Interviewer: An aspartate sits on a strand of the target, a DUF2442 domain-containing protein from Desulfobacter, facing a 67-residue minibinder.

The target sequence is: MCANAITAKNRTSFVEPPITPCMPWRIQQLKVLPDYRLFVRFLDGVEGYVNMKQFLFSDRAGIFAKLRDLETFSRATLVYGAVTWPEELDLAPDAMYEQIKASGQWNLDG

The binder starts as: QSERLRKLVERFIKKLKEGRTIQPGAEEIIEEGEKVLKEGKIEEMKEFIKKYGKEYQEELEEILASQ

Predicted starting complex, target first:
């Protein structure tokens, strides 16, 4: 069930309406990569990388320090289009989307 | 409907307080959410989730569609 995202931006109207996925920040594809990285592709085709090493090994990691164990890190999955690990640890998908759309990466800094 | 919405906001705020979501600006969001819950206005709770709890949007829509 999606909210309507119909906009009428152009007066000329000869162009097909853009395909606007509901919740473009919702992740369609997730791959776990070496060295505490993820590849993600969003519903609207935006794609890029999440780099977590610096954050995970900082003193600000908190409960996320559990992900320093690569087996645990590799258990990332998608729940409602958000990257999620066991014990309901997740990443805010809109923040991820904005960073990846802007620069191709979300570098989580300590 | 309003009870389910309130519980959704409470669950999101609890998760932020426990540090289980990497969310920029989490402290400010928690404070805003607590005010929204205290006032209990349905429209404010909806807007709060739409603004900050993007991963809950699908569940929000399910709550709003149930009558």
């Amino acid at each position: 069930m999606c909210a309507n995202a119909i906009t009428a931006k152009n007066r000329t109207s000869f162009v097909e309406p853009p395909i606007t996925p509901c919740m473009p920040w919702r992740i369609q594809q997730l791959k776990v990569l070496p060295d505490y990285r993820l590849f993600v592709r969003f519903l609207d085709g935006v794609e890029g990388y999440v780099n977590m090493k610096q954050f995970l090994f900082s003193d600000r990691a908190g409960i996320f320090a559990k992900l320093r164990d690569l087996e645990t890190f590799s258990r990332a999955t998608l729940v409602y289009g958000a990257v999620t690990w066991p014990e309901e640890l997740d990443l805010a998908p809109d923040a991820m989307y904005e960073q990846i759309k802007a620069s191709g990466q979300w570098n989580l800094d300590g | 409907q309003s009870e389910r919405l309130r519980k959704l906001v409470e669950r999101f705020i609890k998760k932020l307080k426990e540090g289980r979501t990497i969310q920029p600006g989490a402290e400010e969001i928690i404070e805003e959410g607590e005010k929204v819950l205290k006032e209990g206005k349905i429209e404010e709770m909806k807007e709060f989730i739409k603004k900050y709890g993007k991963e809950y949007q699908e569940e929000l829509e399910e709550i709003l569609a149930s009558q």

What surrounds that aspartate?

Designer: The target's Asp90 lies between acidic neighbours and a hydrophobic patch of Phe55, Phe64, Leu91 and Trp106. A binder loop pairs with the strand, backbone to backbone, and sets Ile22 on the patch. Nothing here is measured: all structures and changes in binding are computed.

Interviewer: What does Glu55Gln do, in the binder's loop before helix 4?

Designer: Predicted affinity rises. Glu55 holds a negative charge near the target's Asp90. Glutamine keeps the packing on the target's Pro93 and is neutral, which probably relieves repulsion. This becomes the baseline.

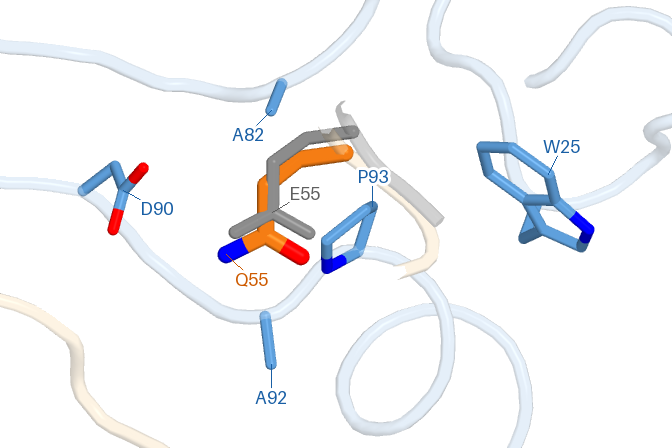
Glu55Gln near the target's Asp90 and Pro93, with the old side chain gray, the new one orange and target residues blue. Each close-up shows one of several predicted models, with close polar atoms joined by dashes; some don't hold up in repeat predictions, and the text doesn't count them.

Interviewer: And Gln23Phe, in the strand-pairing loop?

Designer: It is a poorer predicted binder. The ring extends glutamine's contact with the target's Ala92 to Asp94 and Ala95, but the binder's Arg20 loses its salt bridge to Glu87. That loss may outweigh the packing. The baseline stays.

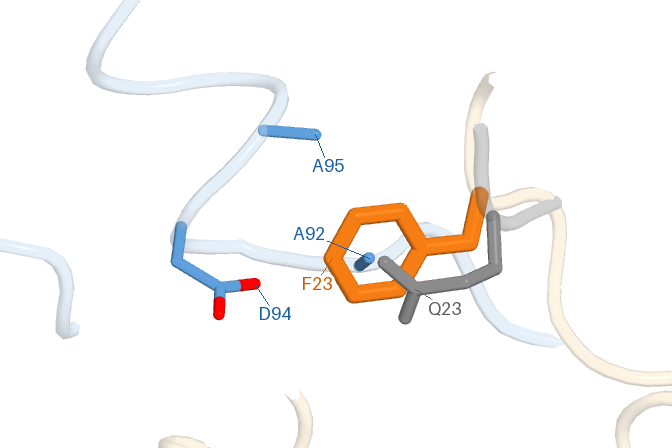
Gln23Phe beside the target's Ala92, Asp94 and Ala95.

Interviewer: How about Lys54Tyr/Glu58Arg, around the start of helix 4?

Designer: Predicted affinity falls, so neither is kept. Tyrosine trades lysine's contacts with the target's Trp25 and Asp94 for packing on Ala92 and Pro93. Salt bridges to the target's Asp94 and Arg26 vanish, and either substitution could be responsible.

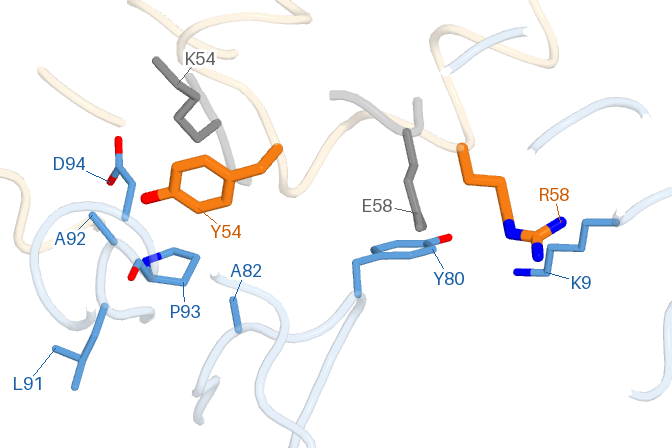
Lys54Tyr/Glu58Arg with the target's Tyr80, Ala92, Pro93 and Asp94.

Interviewer: What happens with Lys15Arg/Gln23Phe/Lys46Val?

Designer: Predicted affinity is higher, and all three enter the baseline. On helix 1, Lys15 forms a salt bridge with the target's Asp90, whereas arginine's broader charged group also bridges to Glu88. Phe23 packs as it did when tried alone, and position 46, on helix 3, has no lasting target contact. Arg15 is a plausible cause, but it is not isolated.

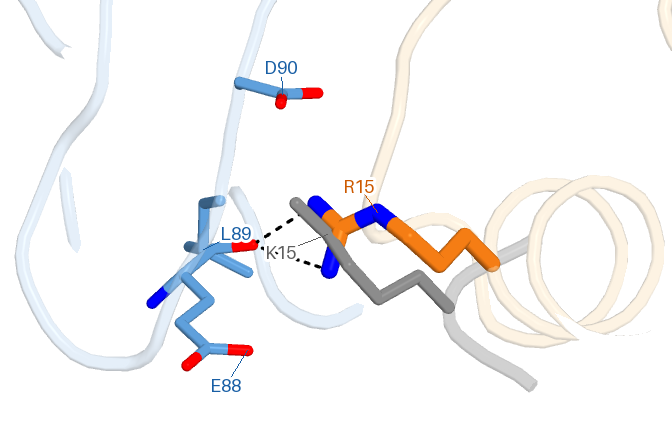
Lys15Arg beside the target's Glu88, Leu89 and Asp90.

Interviewer: And Gln1Ser/Arg20Lys, at the N-terminus and in the pairing loop?

Designer: This is a better predicted binder and the new baseline. Lysine keeps arginine's packing on the target's Ile63 and Leu89 and the backbone pairing with Asp90, but drops a hydrogen bond to Glu87's backbone. Position 1 has no steady contact, so the interface does not explain the gain.

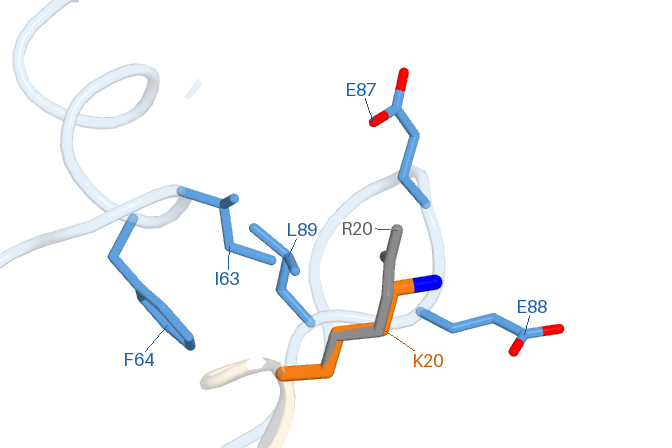
Arg20Lys among the target's Ile63, Glu87 and Leu89.

Interviewer: What about Lys20Asp/Pro24Arg, both in that loop?

Designer: Predicted affinity falls sharply, and the pair is dropped. The binder has no reliable placement, so I can only infer why. Aspartate brings negative charge toward an acidic strand, and arginine replaces a rigid proline that rests on the target's Ala95 and Trp106.

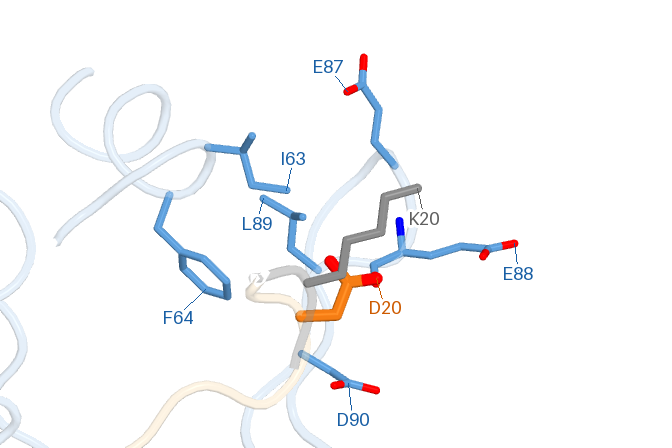
Lys20Asp, laid onto the earlier design's pose, near the target's Ile63, Glu87, Leu89 and Asp90.

Interviewer: How does Lys20Phe/Thr21Ile fare?

Designer: It is a far poorer predicted binder, leaving the baseline unchanged. Its position on the target is again uncertain. Phenylalanine removes a positive charge, and isoleucine lacks the hydroxyl with which threonine can hydrogen-bond to the target's Asp90. Either might matter.

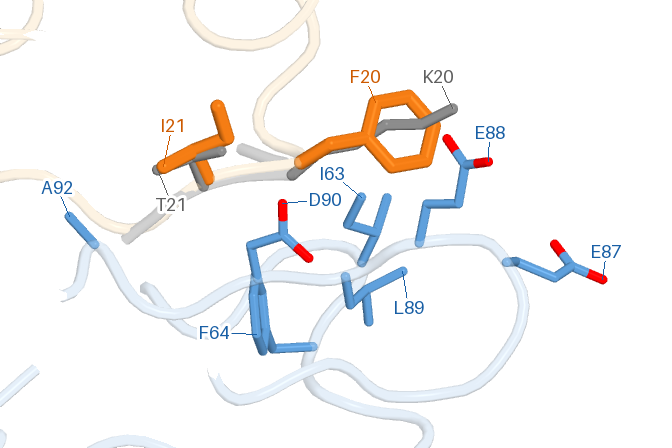
Lys20Phe/Thr21Ile near the target's Ile63, Leu89, Asp90 and Ala92.

Interviewer: And Lys20Arg/Tyr56Glu?

Designer: Predicted affinity is much lower, so the baseline holds. Arginine regains its bond to the backbone of the target's Glu87, while the binder's Phe23 slips off Asp94 and Ala95. Neither residue at 56 steadily touches the target. Since earlier baselines carry Arg20, I suspect Glu56, perhaps through its charge or an altered loop shape.

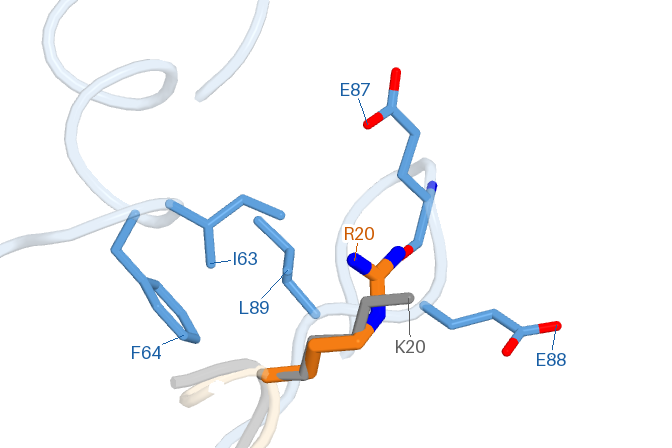
Lys20Arg with the target's Ile63, Glu87 and Leu89.

Interviewer: What comes of Phe23Tyr/Glu58Gly?

Designer: Predicted affinity rises, and both join the baseline. Tyrosine keeps the ring's packing on the target's Ala92, Asp94 and Ala95 and adds a hydrogen bond to Asp94. Glycine gives up the salt bridge to the target's Arg26 and only grazes its Met23. The new bond may help, though the substitutions are not separated.

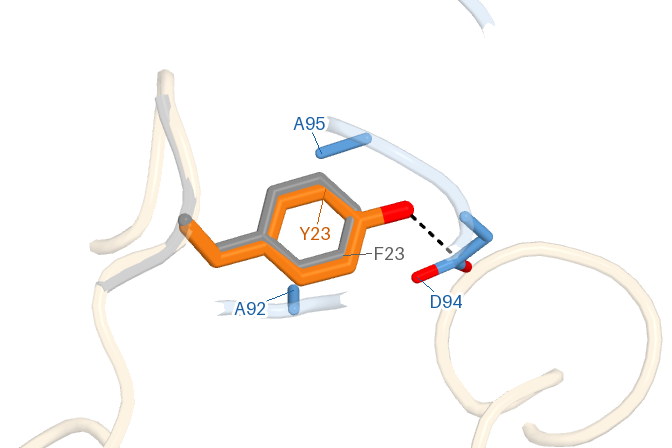
Phe23Tyr beside the target's Ala92, Asp94 and Ala95.

Interviewer: What about Thr21Lys/Gln57Val?

Designer: The design is a much poorer predicted binder and is set aside. Lysine forms a salt bridge with the target's Asp90, replacing threonine's hydrogen bond and its packing on Ala92. On helix 4, valine loses glutamine's hold on the target's Met23 and Trp25. Complementary charge apparently cannot offset the combined losses.

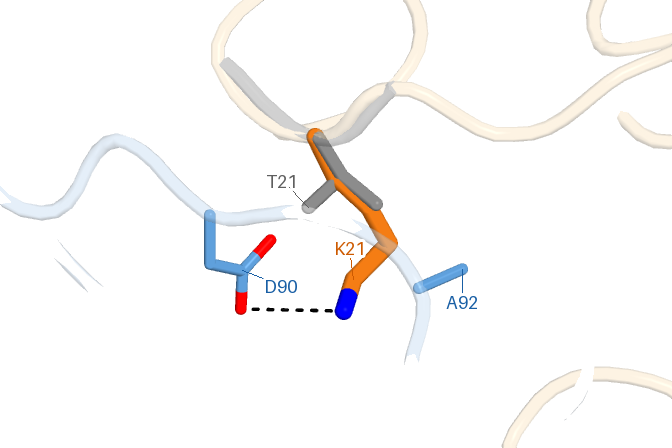
Thr21Lys next to the target's Asp90 and Ala92.

Interviewer: And neighbouring aromatics, Lys54Tyr/Gln55Phe?

Designer: Predicted affinity falls steeply, and the baseline stands. Tyr54 hydrogen-bonds to the target's Asp90, as Gln55 does in the baseline, and the new phenylalanine moves from Pro93 to Val79 and Tyr80. The binder shifts, taking its Gln57 off the target's Met23 and Trp25. The rings seem to fit only by disturbing other contacts.

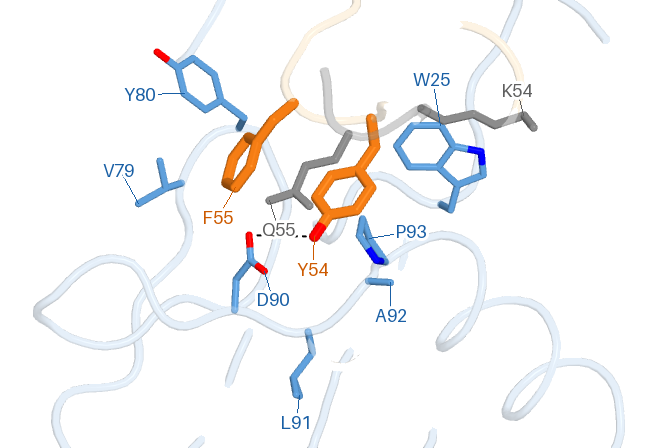
Lys54Tyr/Gln55Phe among the target's Trp25, Val79, Tyr80, Asp90 and Pro93.

Interviewer: What does Thr21Glu do alone?

Designer: Predicted affinity is far lower, so threonine stays. A hydrogen-bond partner for the target's Asp90 becomes a like charge beside it, and the binder's Gln55 also loses its bond to that aspartate. Repulsion is the likely reason.

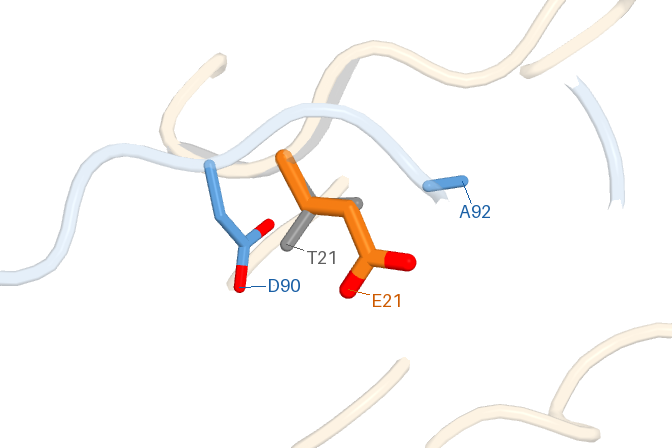
Thr21Glu next to the target's Asp90 and Ala92.

Interviewer: How about Lys20Phe/Tyr23Ser?

Designer: That makes a far poorer predicted binder, and neither carries forward. Phenylalanine preserves lysine's contacts with the target's Ile63, Leu89 and Asp90, but not its charge. Serine only brushes the alanines that tyrosine covers and loses the bond to Asp94. The binder's Arg15 also loses its bridge to Asp90, so the cost may be shared.

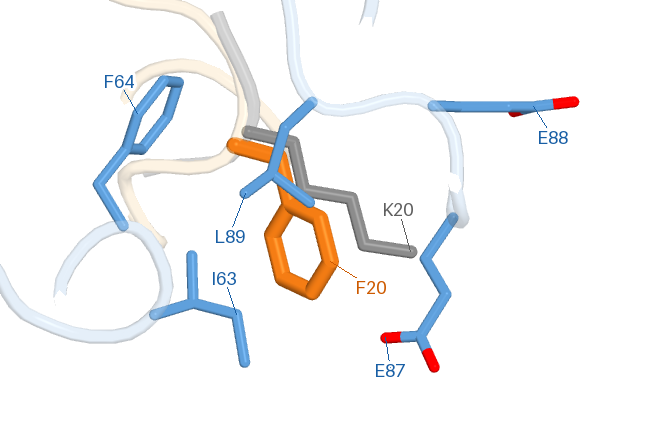
Lys20Phe with the target's Ile63, Glu87 and Leu89.

Interviewer: And Arg15Ile/Tyr23Ile/Gln55Glu?

Designer: Predicted affinity falls heavily, and the baseline remains. Ile15 touches the target's Glu88 but forms no salt bridges, Ile23 reaches only Ala92, and Glu55 restores the like charge near Asp90. Only that last exchange has been seen in isolation, where glutamine is favored.

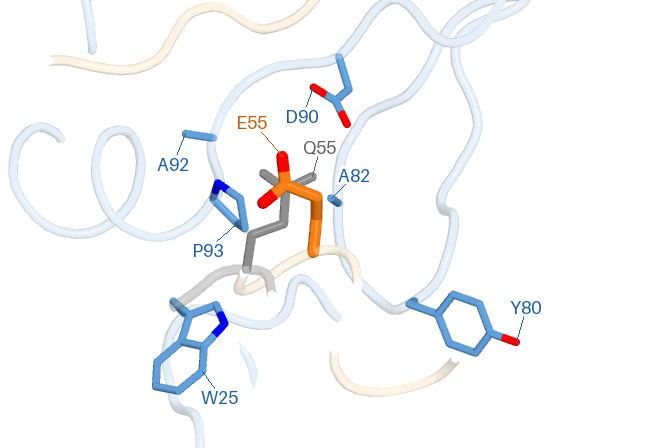
Gln55Glu near the target's Asp90 and Pro93.

Interviewer: What happens with Arg15His/Gly19Trp?

Designer: Predicted affinity is much lower, so both are discarded. Histidine, shorter and mostly neutral, hydrogen-bonds to the target's Glu88 but loses the salt bridges to it and Asp90. Tryptophan, like glycine, merely skims the target's Ile63 and Phe64, and may strain the loop.

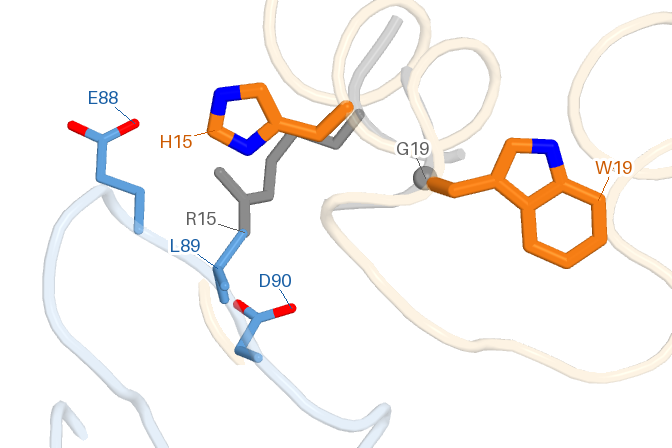
Arg15His beside the target's Glu88, Leu89 and Asp90.

Interviewer: And Ile22Val/Lys54Met?

Designer: This is a much poorer predicted binder, and it is not adopted. Valine keeps the backbone pairing and hydrophobic contacts, even touching the target's Leu108, but may fill the patch less fully. Methionine still packs on the target's Trp25 and Asp94, without lysine's charge or the backbone bond to Trp25, and the binder's Gln57 leaves that tryptophan. These small changes do not clearly explain so large a fall.

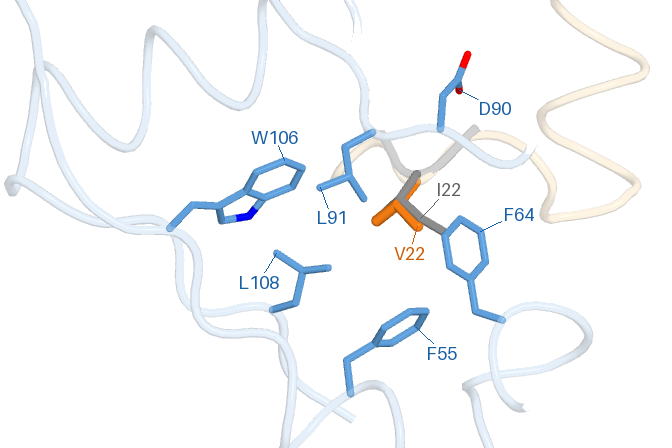
Ile22Val against the target's Phe55, Phe64, Leu91, Trp106 and Leu108.

Interviewer: Which design is best overall?

Designer: The baseline carrying Gln1Ser/Lys15Arg/Arg20Lys/Gln23Tyr/Lys46Val/Glu55Gln/Glu58Gly. Its predicted affinity is far higher than the starting design's, and its interface is modelled with confidence.

Its sequence is: SSERLRKLVERFIKRLKEGKTIYPGAEEIIEEGEKVLKEGKIEEMVEFIKKYGKQYQGELEEILASQ

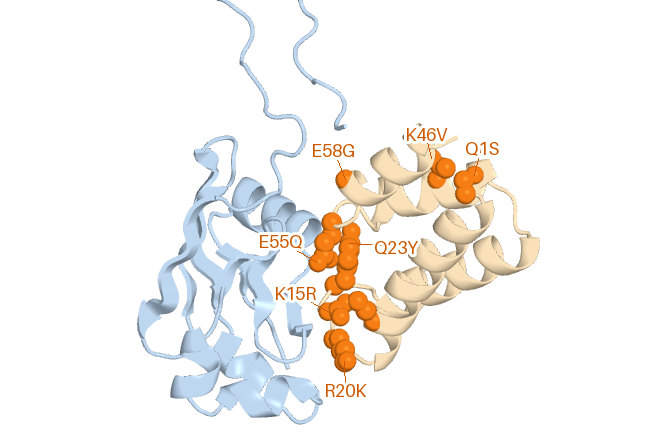
The final complex, with the target pale blue, the binder pale orange and side chains that differ from the start as orange spheres.

Interviewer: What does this target want from a binder?

Designer: The predictions favor a loop that pairs with the target's strand, with Ile22 on the hydrophobic patch and Pro24 against Trp106. Around the target's Asp90, they favor positive Arg15 and neutral hydrogen bonders, Thr21 and Gln55. Position 20 suits a long, positive side chain lying across the target's Ile63 and Leu89, and position 23 a ring that can hydrogen-bond to Asp94. Lys54 and Gln57 hold the target's Trp25. Much of this rests on combined substitutions. The clearest thing to avoid is negative charge at binder positions 21 and 55. The predictions also disfavor the designs with aromatics at 20, 54 or 55, and those with shorter side chains at 15, 22 or 57.